Binder edits against a Rhodobacterales response regulator

Target sequence, possibly a single domain of the protein: MLDGLKVLYLEDELLVAMDTAEYLETLGFESVAVAYRLESAHELMENTDFDLAILDINVDRGQTSIALGRELAQAGTRVIFASGNGGDAAKLRSDGFEFLDKPFSLPALADKLQTAAKAAQQSSAPLS

Starting minibinder, 82 residues: PSPEELERRKKYPRYKRIYDFFIREGGYMPPIDVLLGIKYIGEVLGDPKYANIPDNLTEKELRENLAKVLAILKAEVEKLAN

The two are predicted to dock like this:
Amino acid sequence: MLDGLKVLYLEDELLVAMDTAEYLETLGFESVAVAYRLESAHELMENTDFDLAILDINVDRGQTSIALGRELAQAGTRVIFASGNGGDAAKLRSDGFEFLDKPFSLPALADKLQTAAKAAQQSSAPLS
Amino acid sequence: PSPEELERRKKYPRYKRIYDFFIREGGYMPPIDVLLGIKYIGEVLGDPKYANIPDNLTEKELRENLAKVLAILKAEVEKLAN
Repeated sequence: MLDGLKVLYLEDELLVAMDTAEYLETLGFESVAVAYRLESAHELMENTDFDLAILDINVDRGQTSIALGRELAQAGTRVIFASGNGGDAAKLRSDGFEFLDKPFSLPALADKLQTAAKAAQQSSAPLS
Repeated sequence: PSPEELERRKKYPRYKRIYDFFIREGGYMPPIDVLLGIKYIGEVLGDPKYANIPDNLTEKELRENLAKVLAILKAEVEKLAN
């Protein structure tokens, strides 16, 4: 259940980002924040505590989102990386990150988000 | 909420995401995508001039039309943000 959760989505292609963000809005999120560049994603993190993040690994003209994903995870965000390349995926999976292989279906994205949301909800202190 | 606020809530997220890409973040749409981008923005705005833009324009003409449709979108975002 994704109701009341905040998601960050990082994707540097406008038409892909719009298509995916509009789908995400059908899933019941409190907010869907889209970033197109790493700098903008960092600015959003400073202003919002995200529950979930979907990060395309290769963004911003050859930079990667891996360091951003580690920062988000340290802040308590459940991170899903999207990749069309199996390069560093094995190491990142051993570090506990979720992955979607590109190209991915929107139902596959929804399944990953529900799995990650369950983990994020369980990380909240039940007595706080 | 007023009828105006309900319409704002439906339109604003799509408008703002396009605005953020081009205007706030200086995003670039490569030539292969520009025609589709103009049509998409035209559909979002409900503006048939841009939603039905001809497919035989030069890249220069497409860039000029992209600038024009973005100026319209920018004005709408600023109006809706009030």

The site on the target combined nonpolar residues (L14, L15, M18, V32, V34), an acidic helix face (E22, E25) and a loop bearing Y36 and R37. The binder met it mainly with its first two helices. All structures and outcomes here were computed, and none was measured.

Incorporating Y28→E was predicted to boost affinity. In the binder's first helix, Y28 had made no steady contact, whereas the glutamate lay against target R37. The pose also shifted: binder F21 gained target M18 and V34, while binder R17 left them and packed against target E25. The benefit may have come from this rearrangement. The candidate became the parent sequence, the basis for further edits.

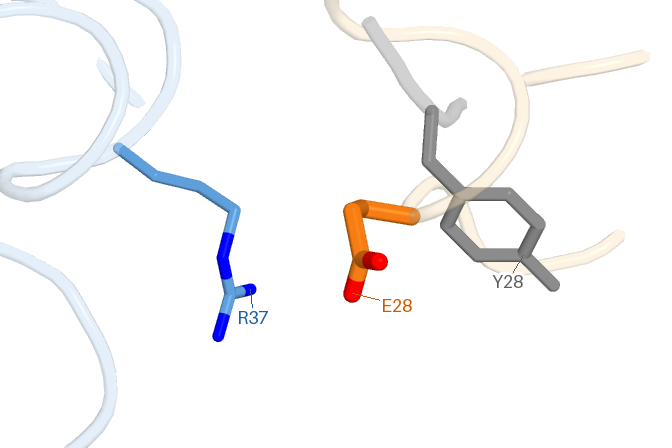
Y28→E beside target R37, with the old binder laid onto the new pose, the old side chain gray, the new one orange and target residues blue. Here and below, any dashes link polar atoms that lie close in one sampled model; the discussion ignores those that don't recur across predictions.

Given R17→I/R24→H/E28→K/D33→M, the candidate was expected to fall far short of the parent sequence. It could not be placed reliably on the target. Binder R17 had formed salt bridges with target E22 and E25, while binder R24 and D33 had hydrogen-bonded to the target's V34 backbone and Y36, respectively. Replacing these polar anchors together may have cost too much.

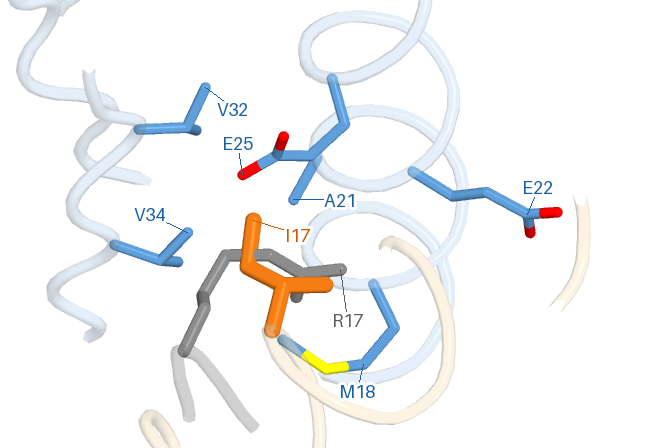
R17→I with target M18, A21, E22, E25, V32 and V34.

Against the parent sequence, R17→I/E28→R/D33→Q/L36→I was computed to be far worse. Binder R28 formed salt bridges with target E39 and E43, and binder I36 reached target L14 as well as L15. However, position 17 lost its salt bridges and position 33 its hydrogen bond. The new contacts apparently did not compensate, though no single edit could be blamed.

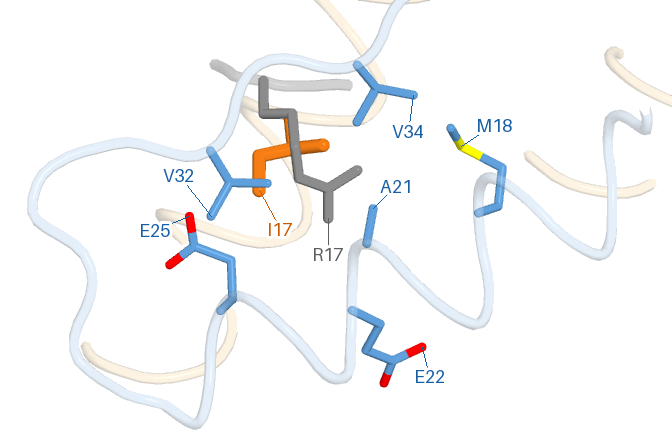
R17→I near target A21, E22, E25 and V32.

I18→V/E25→M/D33→A/L36→V rendered the binder far less potent in the prediction, with no dependable pose. Binder E25 had hydrogen-bonded to target S40 and the Y36 backbone, and binder D33 to target Y36. Methionine and alanine side chains could not replace those bonds, a plausible contribution to the loss.

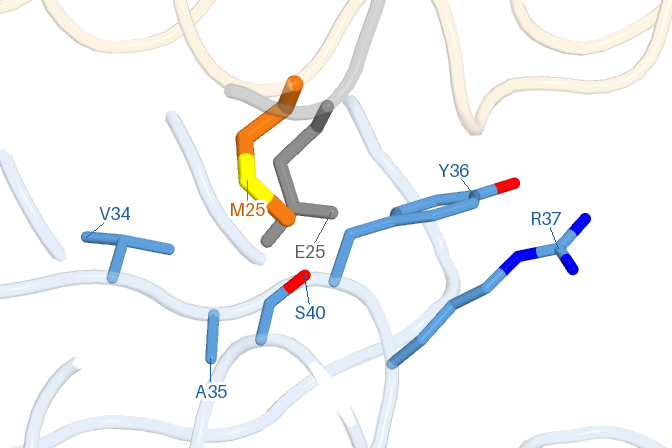
E25→M with target V34, A35, Y36, R37 and S40.

In short, F21→N was predicted to be much worse. The phenylalanine, in the binder's first helix, had rested against target L14, M18, V34 and Y36. Asparagine offered only a hydrogen bond to the target's V34 backbone, probably a poor exchange for covering that nonpolar patch.

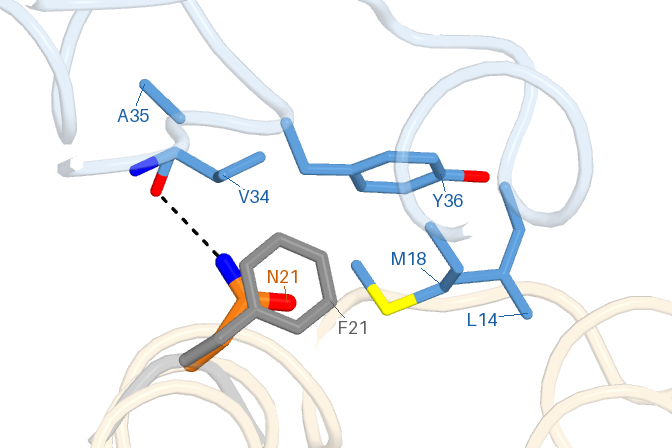
F21→N with target L14, M18, V34, A35 and Y36.

Incorporating R24→F was expected to reduce affinity. Arginine, also in the first helix, had both leaned on target L44 and hydrogen-bonded to the target's V34 backbone. Phenylalanine kept the former contact but had no donor for the latter, suggesting that the polar tip mattered.

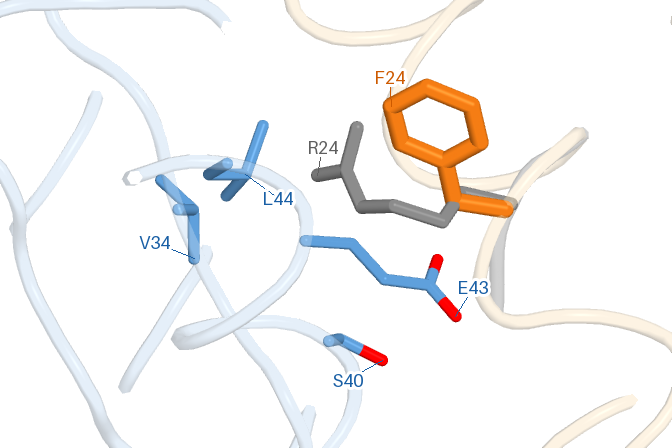
R24→F with target V34, S40, E43 and L44.

Given P13→R, the candidate was expected to surpass the parent sequence. At the interface's edge, proline had only grazed target E25, and arginine only grazed target E25 and E30. These contacts did not explain the gain, although a positive charge near glutamates may have helped. This candidate became the parent sequence.

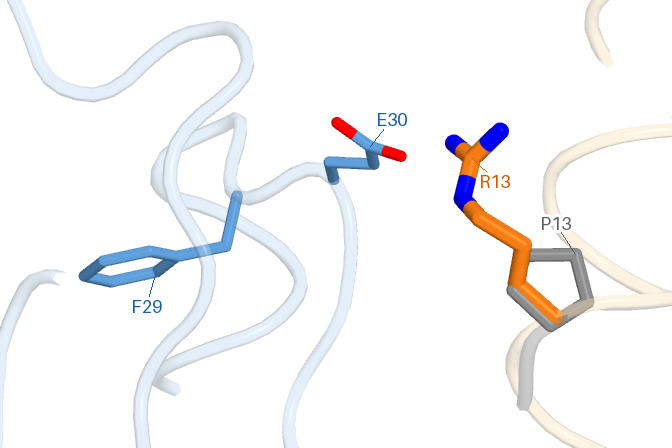
P13→R with target F29 and E30.

Compared with the new parent sequence, R17→I alone was computed to be worse. Isoleucine touched target V32 and V34 but gave up the salt bridges to target E22 and E25. Binder R13 took over a bridge to target E25, while the binder's second helix lost contacts with target L14 and L15. Arginine, pairing a long nonpolar stem with a charge, seemed better suited to this mixed surface.

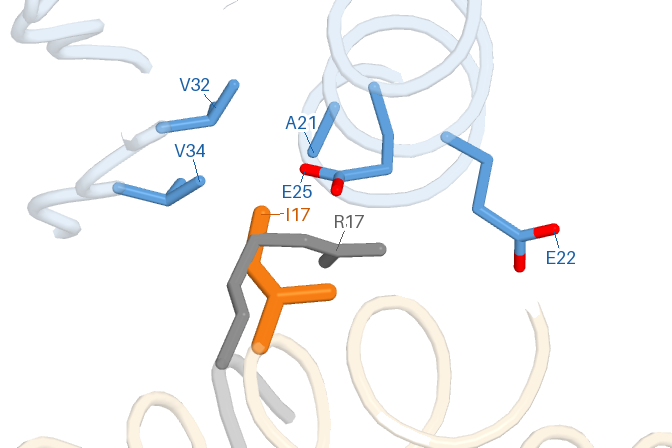
R17→I with target A21, E22, E25, V32 and V34.

R14→Y left the binder about as potent as the parent sequence in the prediction, and was not kept. Tyrosine still lay against target E22, but that residue's salt bridges with binder positions 14 and 17 both disappeared. Charge pairing with target E22 therefore appeared dispensable here.

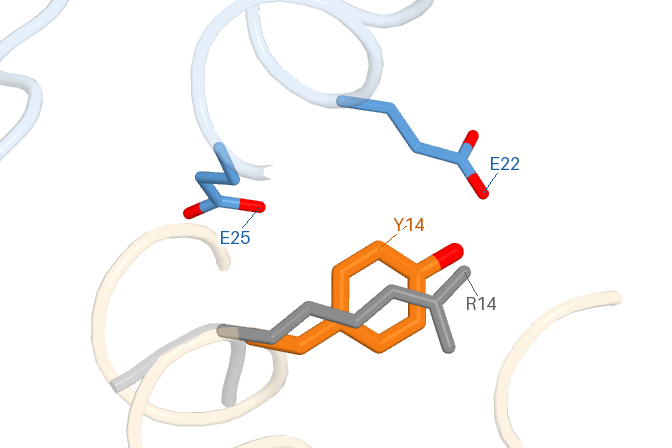
R14→Y with target E22 and E25.

The predicted verdict on F21→I was far worse. Isoleucine retained target M18 and V34 but no longer reached L14 or Y36. Being nonpolar was apparently insufficient without the ring's breadth.

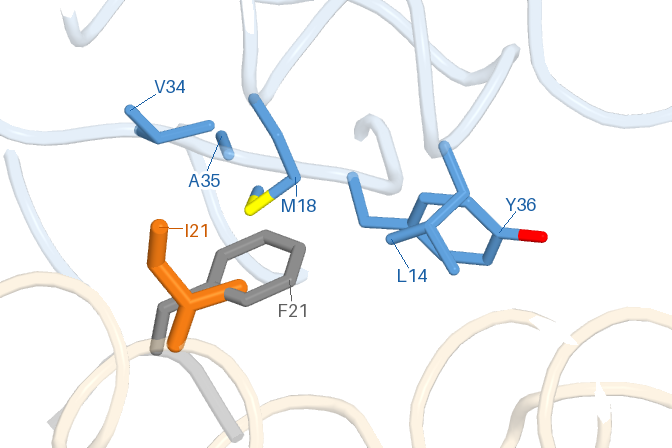
F21→I with target L14, M18, V34, A35 and Y36.

Incorporating R24→W was predicted to reduce affinity sharply. Tryptophan lay against target E43 and L44, but the hydrogen bond to the target's V34 backbone was lost, as with phenylalanine. Added aromatic surface seemed no substitute for it.

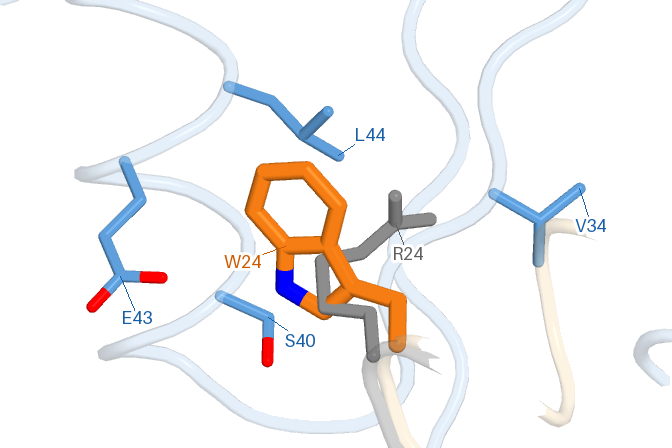
R24→W with target V34, S40, E43 and L44.

Given D33→W, the candidate was expected to bind far more weakly than the parent sequence. Aspartate, in the binder's second helix, had touched target L14 and hydrogen-bonded to target Y36. Tryptophan kept only the L14 contact, so the missing bond or the extra bulk may have been responsible.

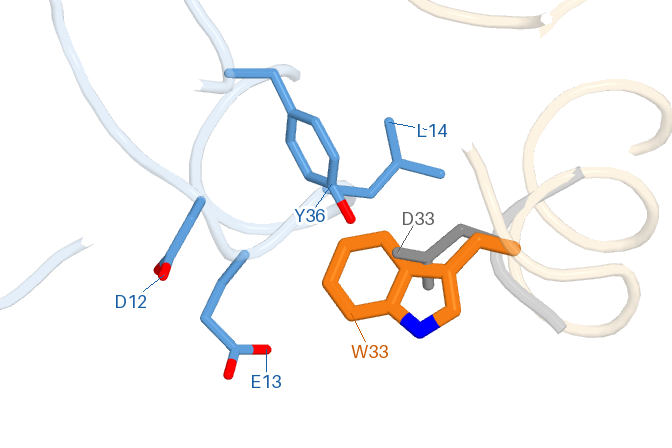
D33→W with target D12, E13, L14 and Y36.

Set against the parent sequence, D33→F was computed to be far worse. Phenylalanine touched both target L14 and Y36 but could not hydrogen-bond to the tyrosine. Together, the two aromatic replacements suggested that this position favored a small polar partner.

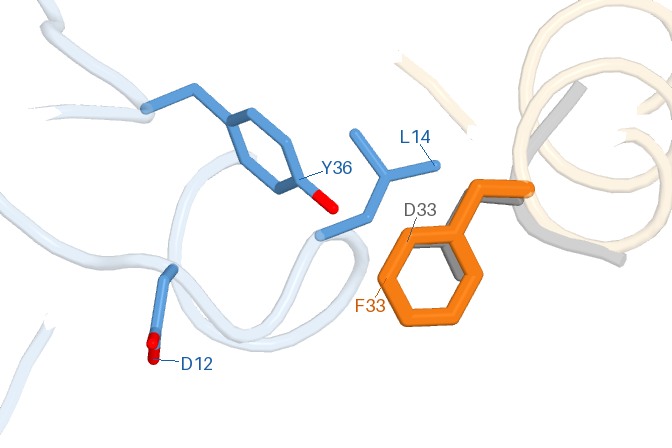
D33→F with target D12, L14 and Y36.

F21→V made the binder less potent in the prediction. Like isoleucine, valine held target M18 and V34 and lost L14 and Y36. Binder F22 also lost touch with target M18. Incomplete coverage again fitted the decline, but the contacts did not show why valine cost less than isoleucine.

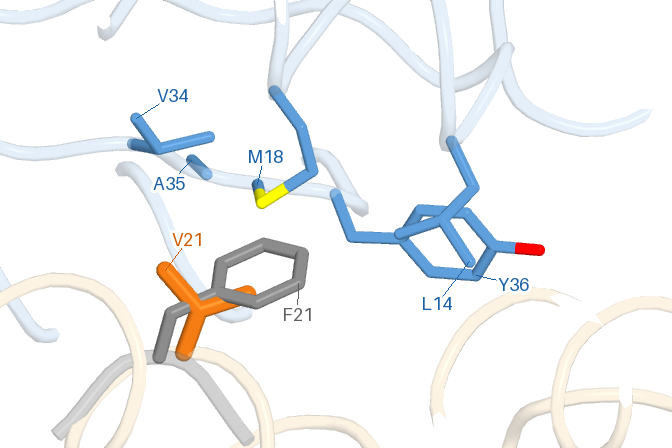
F21→V with target L14, M18, V34, A35 and Y36.

Taken together, R13→S/R17→I/I18→M/M29→N came out much worse in the modelling, and no reliable pose emerged. The candidate lacked two positive charges near the target's glutamates, along with the loop methionine that had rested on target Y36. R17→I had been unfavorable alone, but the other edits' shares were unresolved.

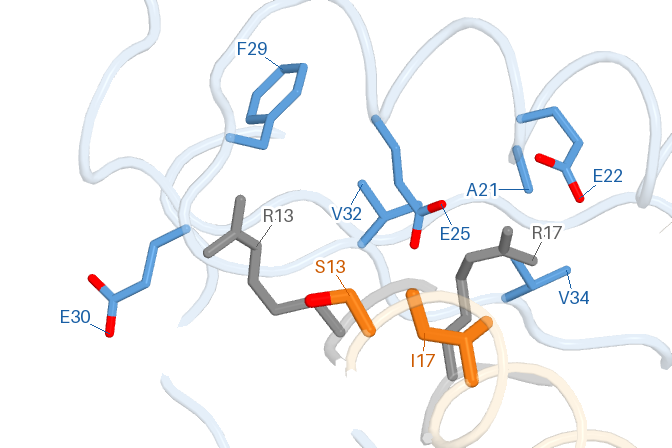
R17→I and R13→S near target E22, E25, F29 and E30, with the candidate laid onto the earlier design's pose.

Incorporating R13→K/E28→F/Y40→W/K49→E was predicted to raise affinity. Binder K13 hydrogen-bonded to the backbone of target F29 and E30, where arginine had made only glancing contact. Binder F28 lay against target R37, as glutamate had. In the second helix, W40 kept tyrosine's contact with target M18 and exchanged a hydrogen bond to target E22 for packing. Position 49, in the third helix, made no steady contact before or after. No edit could be credited individually, and all four entered the parent sequence.

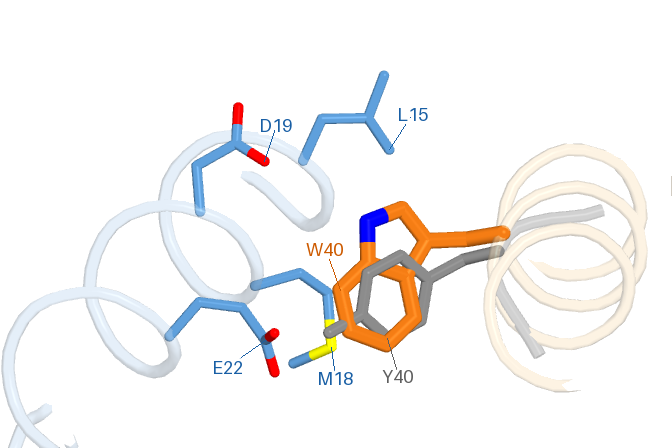
Y40→W with target L15, M18, D19 and E22.

Given E25→F, the candidate was expected to fall far below the parent sequence. The glutamate, in the binder's first helix, had hydrogen-bonded to target S40 and the Y36 backbone and formed a salt bridge with target R37. Phenylalanine merely rested on target A35, Y36 and S40. Binder R24 gained a bridge to target E43 but lost its bond to the target's V34 backbone, and binder K13 lost its bond to target F29. The glutamate had probably anchored a wider polar network.

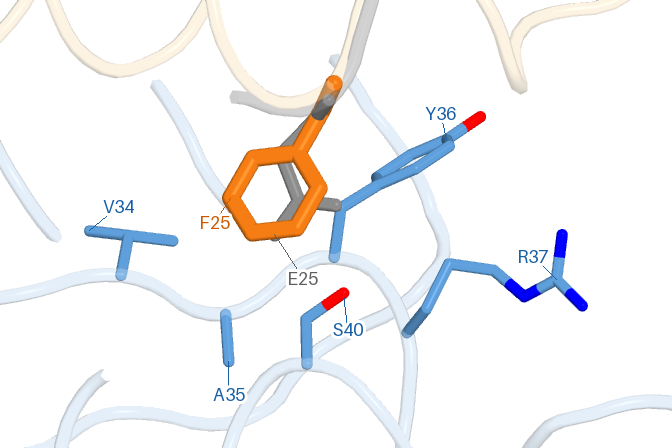
E25→F with target V34, A35, Y36, R37 and S40.

The best design overall carried P13→K/Y28→F/Y40→W/K49→E relative to the start. It was predicted to bind far better, with a confidently modelled interface.

Final sequence: PSPEELERRKKYKRYKRIYDFFIREGGFMPPIDVLLGIKWIGEVLGDPEYANIPDNLTEKELRENLAKVLAILKAEVEKLAN

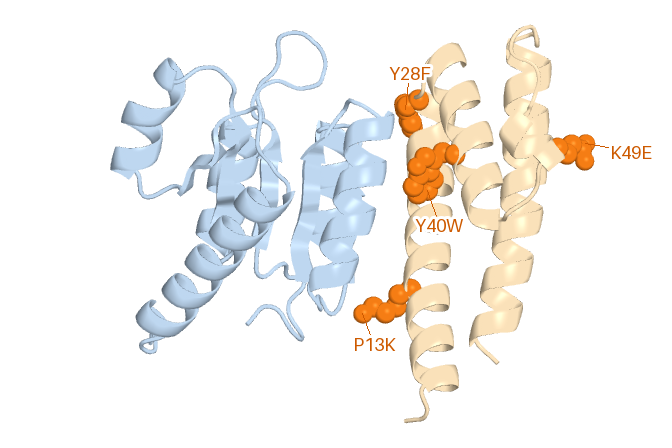
The whole final complex, with the target pale blue, the binder pale orange and side chains that differ from the start as orange spheres.

The predictions favored a broad aromatic ring at binder position 21, spanning target L14, M18, V34 and Y36, surrounded by specific polar partners. These were binder R17 beside target E25 and V32, binder R24 bonding to the target's V34 backbone, binder E25 engaging target Y36, R37 and S40, and binder D33 bonding to target Y36.

The edges allowed more choice. The predictions favored a basic residue at binder position 13, tolerated tyrosine at 14, and accommodated glutamate or phenylalanine at 28 against target R37. Tryptophan at 40 was supported only in combination. They argued against shrinking binder F21 or trading the polar anchors for hydrophobic side chains, even where the replacement still touched the target.